# Minibinder variants against an Rrf2 family regulator

The target was an Rrf2 family transcriptional regulator from Epsilonproteobacteria.

Target sequence: MPLISTKGVYGLTAMYELSKYEDESPMQIKEISSNANIPQNYLEQLLGKLRRAELVKSIRGAKGGYVLAKKPEDISVKDILVALEGDLKIIDSKADNPILNIFFDDAKKSTKELFDISLAKLDEYQDRYNEFLHYSI

Starting binder sequence: SPTPEEEAAYERAEEAAPATIAELKARGATEDEYREAMDAIFDEFEREVGELSPEMLDRMSTRLMTLFEEAAQ

Computed backbone of the complex, before any changes:
Amino acid sequence: MPLISTKGVYGLTAMYELSKYEDESPMQIKEISSNANIPQNYLEQLLGKLRRAELVKSIRGAKGGYVLAKKPEDISVKDILVALEGDLKIIDSKADNPILNIFFDDAKKSTKELFDISLAKLDEYQDRYNEFLHYSI
Amino acid sequence: SPTPEEEAAYERAEEAAPATIAELKARGATEDEYREAMDAIFDEFEREVGELSPEMLDRMSTRLMTLFEEAAQ
Repeated sequence: MPLISTKGVYGLTAMYELSKYEDESPMQIKEISSNANIPQNYLEQLLGKLRRAELVKSIRGAKGGYVLAKKPEDISVKDILVALEGDLKIIDSKADNPILNIFFDDAKKSTKELFDISLAKLDEYQDRYNEFLHYSI
Repeated sequence: SPTPEEEAAYERAEEAAPATIAELKARGATEDEYREAMDAIFDEFEREVGELSPEMLDRMSTRLMTLFEEAAQ
């Protein structure tokens, strides 16, 4: 089983779409589903988990939808993944080899640091993507 | 096309729902308790299969939502 499943990928994608949404009104689930390419009923389930983790809020009514519960800079990728995947256990055991345990400890630390990036900081990948398009055209 | 593993897991999740719903009804469960029970069945379904297609995720979420929403009325 991968460290980050389809659930995690979809949930992060939905949160990213919410972070980029510039309309003053809440984002409707139909629009999130379309933009993120996530089946709507499954997305409803994911948003429920994210709401219970206090990462999104649902707004009721005809102009309702979803908004982030915190500023994007206050939401980490790790927060989202833990809400959906549970504890992120990269390596659950220790080796009998002390040299390999040093390597595994470093690997765990680096992976946790990568996931500590904020939702707002994911915009740095937009810059990398824009550079890719520039050189591809 | 769903794999045999996906179909077997789907059937197990669908078969678990009636008994769970009956227990929830017997104790007068809240809407939140119905939702938690549905989520638990879906989480078990996801845990049983290593890779799930978007089609299968849509099928199972749709089926469980239908069953639990009808029961909560």

All structures and outcomes described here were computed, and none was measured in the laboratory.

## Helices 2 and 3 against the target's charged residues

The first variant combined R35E in binder helix 2 with E69R in helix 3 and was predicted to bind more tightly. The starting binder could not be placed reliably on the target, whereas here Arg69 formed a salt bridge with target Glu44 and Glu35 grazed target Arg52. Both reversals probably improved the match of charges, although neither was tested alone. This variant became the parent sequence.

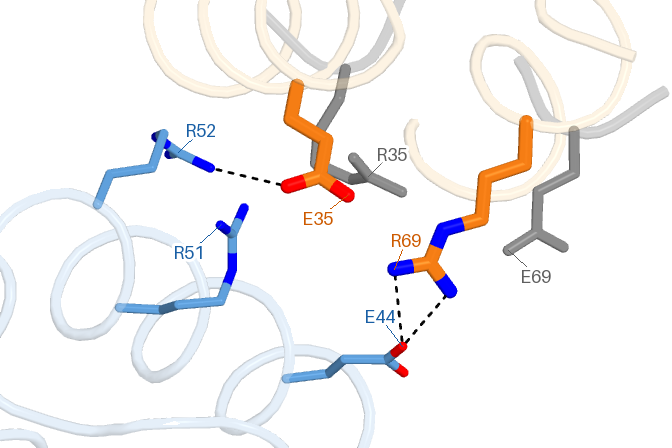
R35E and E69R with target Glu44, Arg51 and Arg52, showing old side chains in gray, new ones in orange and target residues in blue. Here and below, any dashes link polar atoms that lie close in one sampled model; the description keeps to bonds found in a majority of the models.

D43Q in helix 2 together with S61I in helix 3 was predicted to diminish binding. Asp43 had formed salt bridges with target Lys7 and Lys49, but neutral Gln43 only brushed Lys7. Ile61 lay against target Asn41, Tyr42 and Gln45, without the serine's hydrogen bond to Gln45. Binder Asp39 and Phe42 also lost contact with Gln45, and binder Asp32 lost its salt bridge to target Arg51. Either substitution could have been responsible.

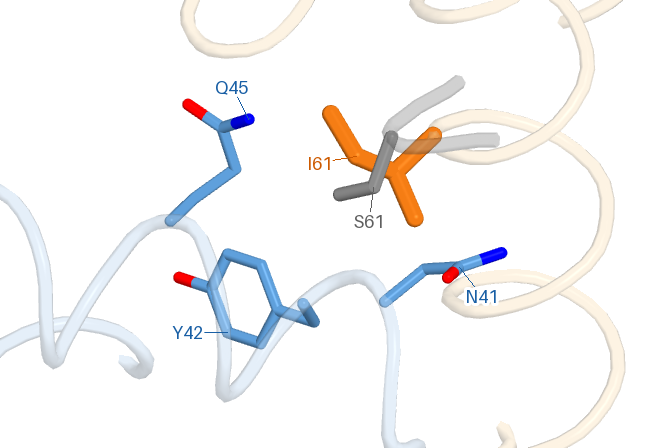
S61I with target Asn41, Tyr42 and Gln45.

With E46K in helix 2 and R69K, the binder was predicted to bind more weakly. In the parent sequence, Glu46 paired with target Lys7 and hydrogen-bonded to target Tyr42, while Arg69 paired with target Glu44. The variant had no dependable binding geometry. Repulsion between the new Lys46 and target Lys7 was a plausible cause, but the shorter side chain at position 69 may also have mattered.

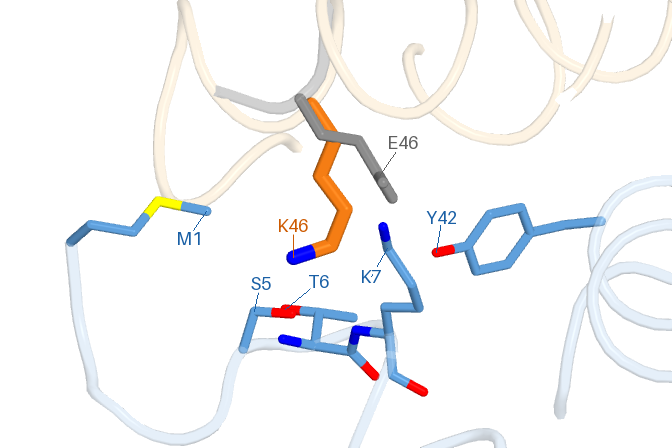
E46K laid onto the parent's pose, with target Met1, Ser5, Thr6, Lys7 and Tyr42.

D43I alone was predicted to be severely damaging. It replaced the carboxylate that bridged target Lys7 and Lys49 with a branched hydrocarbon, and the complex could no longer be modelled with confidence. Together with the Gln43 variant, this suggested that the site between these lysines favored a negative charge.

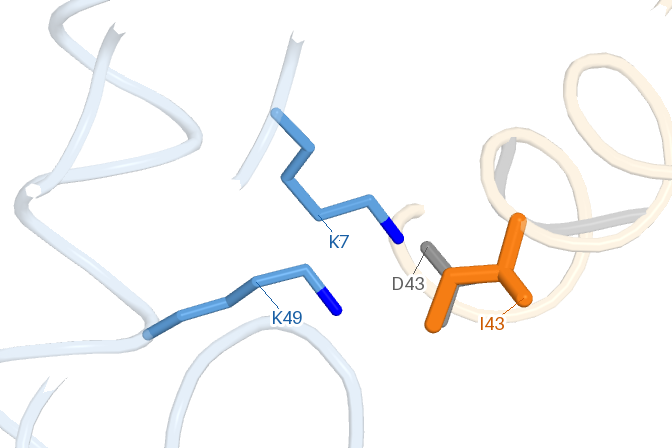
D43I superimposed on the parent's pose, with target Lys7 and Lys49.

## The ends of helix 2

The pair D32E and R47D was predicted to be tolerated, with binding about unchanged. Glu32 kept the aspartate's salt bridge to target Arg51 and also reached target Arg52, resting against it and pairing with its charge. Asp47 made fuller contact with target Met1 than Arg47 had, and binder Glu46 settled against target Tyr42. The added contacts brought no clear benefit, so the parent sequence was retained.

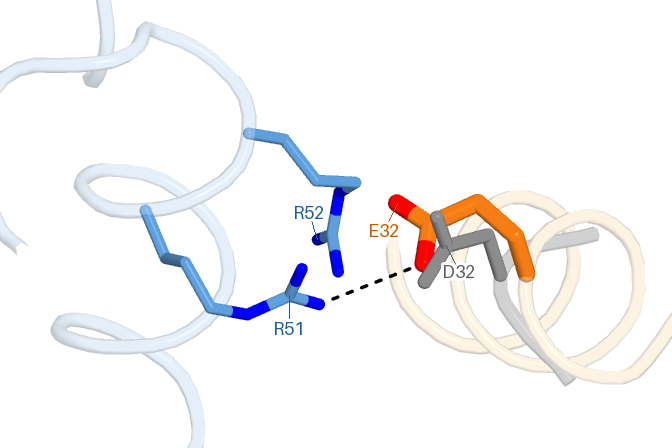
D32E with target Arg51 and Arg52.

Made on its own, D32E left predicted binding essentially the same. This time Glu32 lost the salt bridge to target Arg51 and had no consistent partner. Binder Glu46 gained hydrogen bonds and packing with target Thr6, while binder Asp39 lost contact with target Lys49 and Arg52, and binder Phe42 with target Gln45. The similar outcomes of both Glu32 variants suggested that the bridge to Arg51 was dispensable.

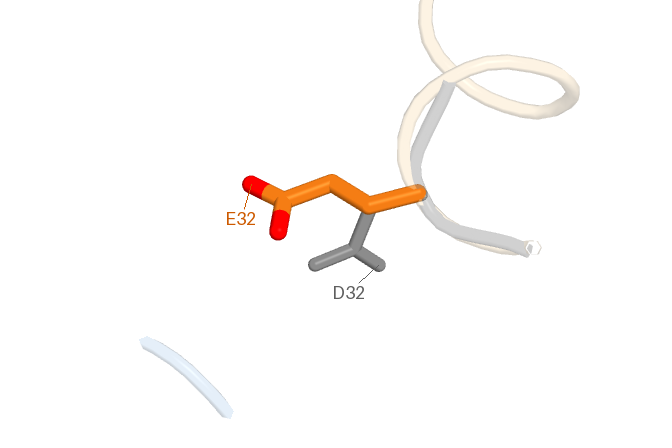
D32E with the parent binder laid onto the new pose and no target residue near enough to draw.

## Helix 3 and the surface around target Tyr42

D58W, in helix 3, was predicted to diminish binding. Asp58 had rested against target Pro39, a loop residue, and with tryptophan the binder's placement became uncertain. Aromatic rings often stack well on proline, but this site may have lacked room for an indole or preferred a polar group.

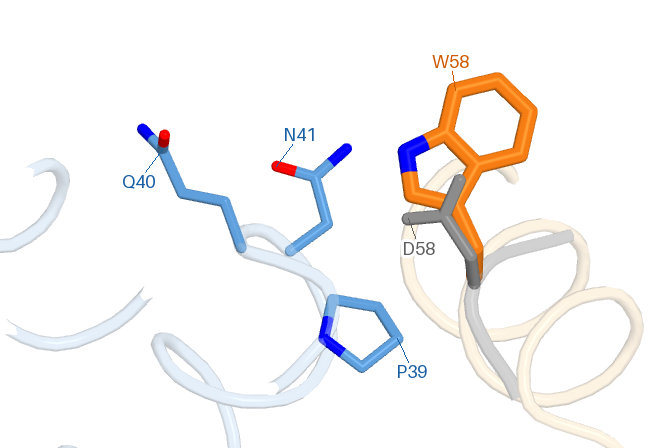
D58W with target Pro39, Gln40 and Asn41.

The neighboring substitution L57F gave a variant predicted to bind much more weakly. Leu57 had nestled against target Tyr10 and Tyr42, and no reliable arrangement emerged with phenylalanine. Both side chains are hydrophobic, so the likelier problem was shape, with a larger, rigid ring fitting poorly beside the tyrosines.

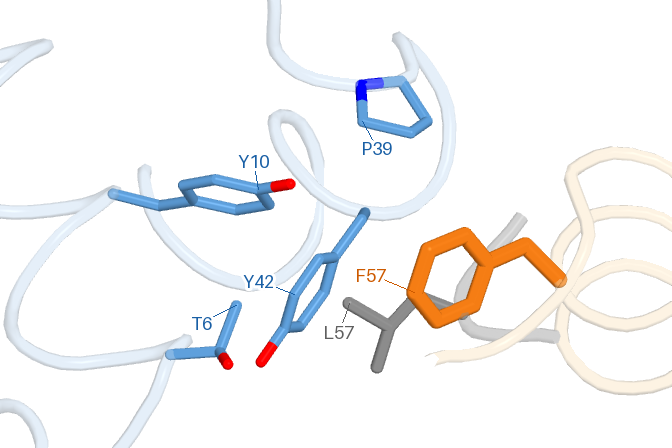
L57F with target Thr6, Tyr10, Pro39 and Tyr42.

Combining E36D in helix 2 with M65L in helix 3 was predicted to be neutral. Asp36 formed a salt bridge with target Arg52, which Glu36 had only skimmed. Leu65 kept the methionine's contact with target Asn41 but not with Glu44. Nearby acids changed partners: binder Asp32 moved from target Arg51 to Arg52, binder Asp39 lost Arg52 and met target Lys7, and binder Asp43 lost its bridge to target Lys49. Gains and losses may have offset each other, and neither substitution was kept.

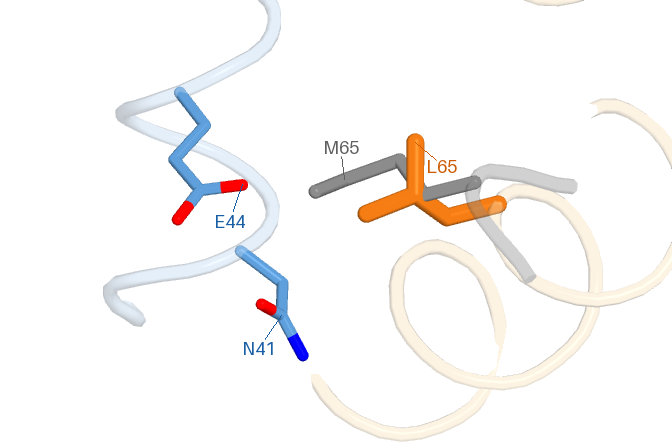
M65L with target Asn41 and Glu44.

E46W with S61D was predicted to diminish binding sharply. Glu46 had engaged target Lys7 and Tyr42, and Ser61 had sat against target Asn41 and Tyr42 while hydrogen-bonding to Gln45. The variant's contacts were too uncertain to interpret. Crowding by tryptophan or the cost of burying a charge at position 61 could each have explained the result.

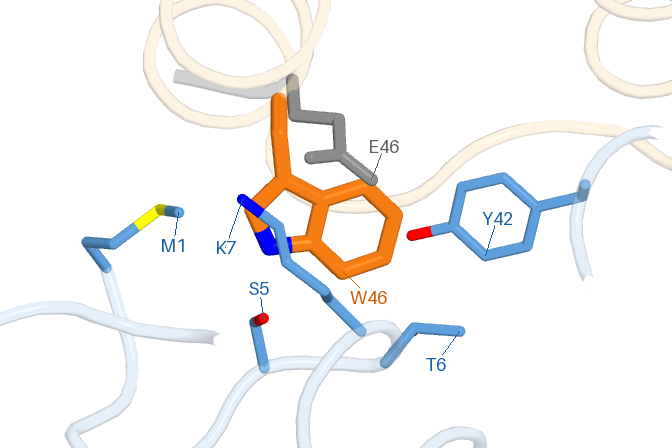
E46W laid onto the parent's pose, with target Met1, Ser5, Thr6, Lys7 and Tyr42.

## Positions facing target Arg52, Asn41 and Lys7

E35Q and D39S, which both removed an acid from helix 2, were predicted to be tolerated. Gln35 remained at the fringe of target Arg52. Asp39 had hydrogen-bonded to target Gln45, leaned on Lys49 and paired with Arg52, all of which Ser39 scarcely reached. Binder Ser61 switched its hydrogen bond from target Gln45 to the backbone of target Tyr42. These acids appeared less important than their contacts implied, but with no gain the parent sequence stayed as it was.

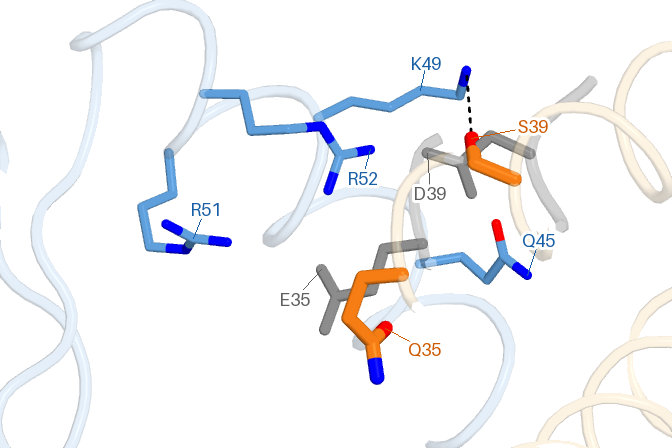
D39S and E35Q with target Gln45, Lys49, Arg51 and Arg52.

T62K, in helix 3, was predicted to boost binding greatly. Thr62 had hydrogen-bonded to target Asn41, whereas Lys62 simply lay against it. Meanwhile binder Asp58 gained packing with Asn41 and hydrogen bonds to its side chain and backbone. The benefit may therefore have been indirect, with lysine freeing Asn41 or helping to orient Asp58 one helical turn away. This variant became the parent sequence.

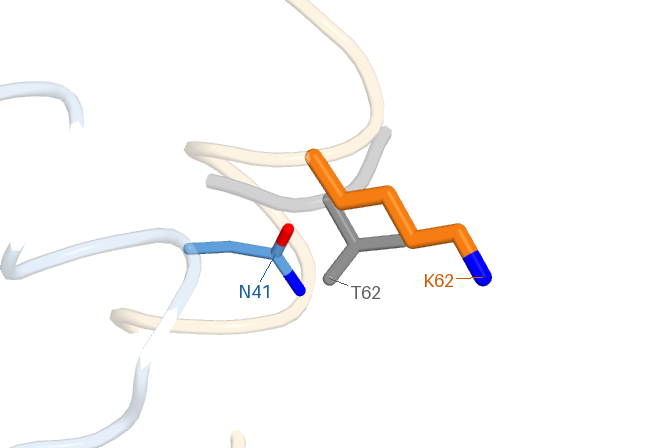
T62K with target Asn41.

In this background, E46L made little difference to predicted binding and was not carried forward. Leucine gave up the salt bridge to target Lys7 and the hydrogen bond to target Tyr42, keeping only marginal contact with each. Those polar interactions thus seemed optional here. The earlier Lys46 and Trp46 variants may instead have suffered from positive charge, bulk or their accompanying substitutions.

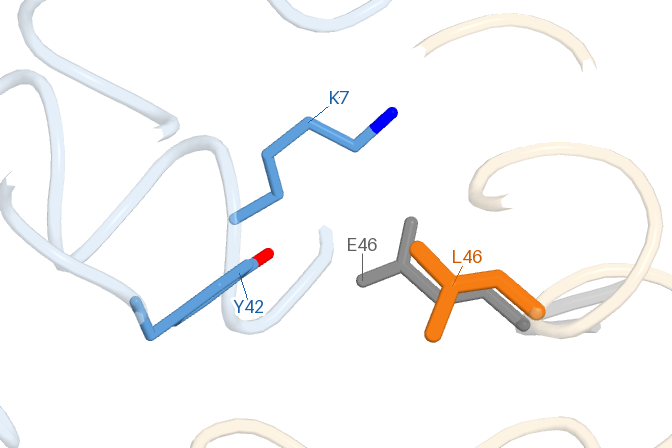
E46L with target Lys7 and Tyr42.

## The target segment from Asn37 to Gln45

The double substitution D58M and S61M was predicted to be highly damaging. In the parent sequence, Asp58 hydrogen-bonded to the side chain of target Asn41 and the backbone of Asn41 and Tyr42, and Ser61 hydrogen-bonded to target Gln45. With methionines, the binder had no well-defined position. Long, nonpolar side chains probably could not reproduce this close polar fit, though their separate effects were unresolved.

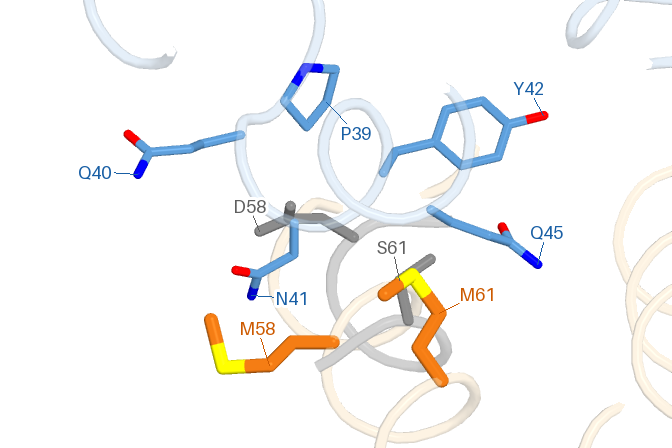
D58M and S61M with target Pro39, Gln40, Asn41, Tyr42 and Gln45.

A variant carrying L57K and K62Q was predicted to bind far more weakly, and it sat differently on the target. Where Leu57 had leaned on target Tyr42, Lys57 contacted target Pro39 and hydrogen-bonded to target Tyr10 and the backbone of Asn37. Gln62 retained only a glancing contact with target Asn41. The new hydrogen bonds apparently did not compensate for losing the leucine's hydrophobic contact, the contribution of Lys62, or both.

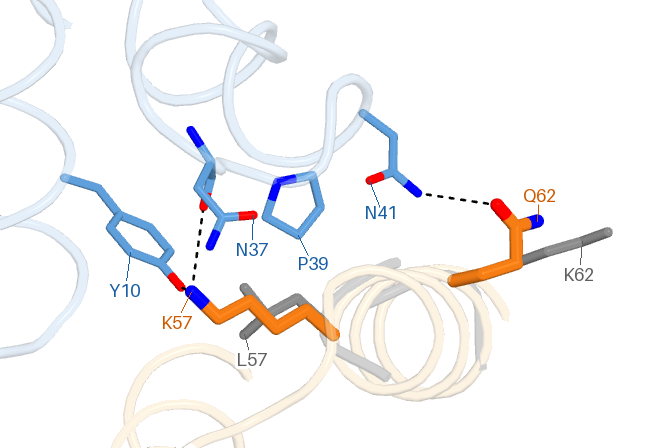
L57K and K62Q with the parent binder laid onto the new pose, showing target Tyr10, Asn37, Pro39 and Asn41.

F42Q in helix 2 with E70R in helix 3 was predicted to be advantageous. Binder Gln42 lay against target Tyr42 and Gln45, as the phenylalanine had, and position 70 had no stable target contact before or after. Binder Glu46 gained packing against target Tyr42, but the contacts otherwise offered little explanation. An amide may have suited these polar neighbors, or the charge reversal may have acted at a distance. Both substitutions entered the parent sequence.

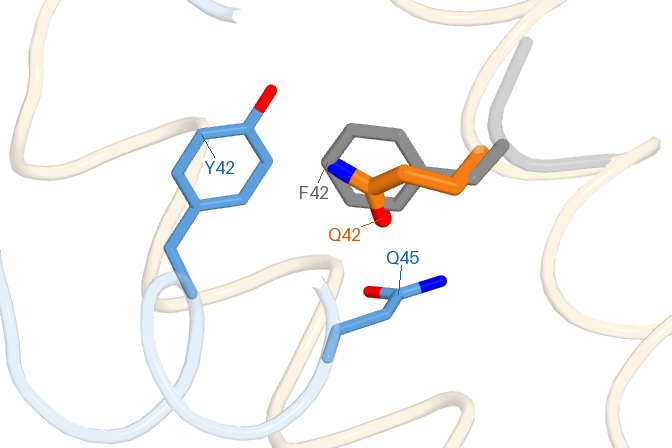
F42Q with target Tyr42 and Gln45.

## The target's N-terminus

R47H was predicted to leave binding about the same, and it was not adopted. His47 rested against target Met1 just as Arg47 had. Aspartate had also been tolerated here alongside D32E, so this contact seemed to depend little on charge or shape.

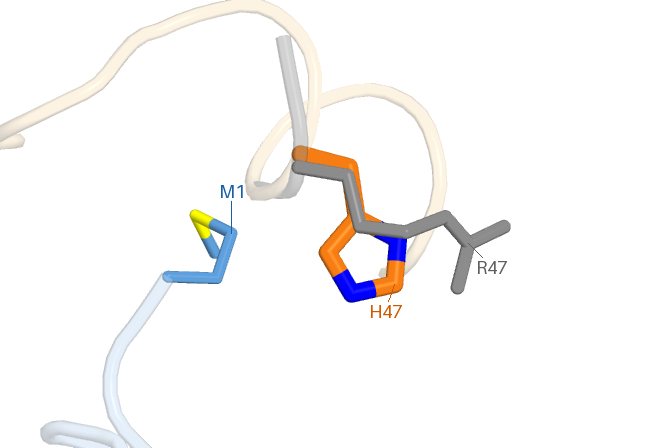
R47H with target Met1.

## The complete interface

The best design carried R35E, F42Q, T62K, E69R and E70R. It was predicted to bind far more tightly than the starting binder, and its interface was modelled with confidence.

Final binder sequence: SPTPEEEAAYERAEEAAPATIAELKARGATEDEYEEAMDAIQDEFEREVGELSPEMLDRMSKRLMTLFRRAAQ

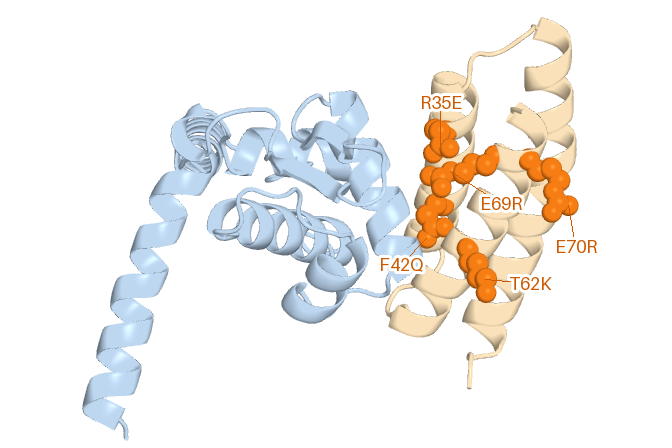
The final complex, with the target in pale blue, the binder in pale orange and side chains that differ from the start as orange spheres.

The predictions favored an acidic face on binder helix 2 opposite target Lys7, Lys49, Arg51 and Arg52. Binder Asp43 appeared to matter most there, while positions 32, 35, 36, 39, 46 and 47 each accepted at least one alternative. Glu35 with Arg69, the latter facing target Glu44, was favored as a pair, as was Gln42 with Arg70.

On helix 3, the predictions favored a close fit around target Pro39, Asn41, Tyr42 and Gln45: an aliphatic leucine at binder position 57, a hydrogen-bonding aspartate at 58, a small polar serine at 61 and lysine at 62. They disfavored removing the charge at 43 or placing aromatic rings at 57 or 58. On the evidence of combined substitutions only, they also argued against lysine or tryptophan at 46, lysine at 57, methionine at 58, and larger or charged side chains at 61.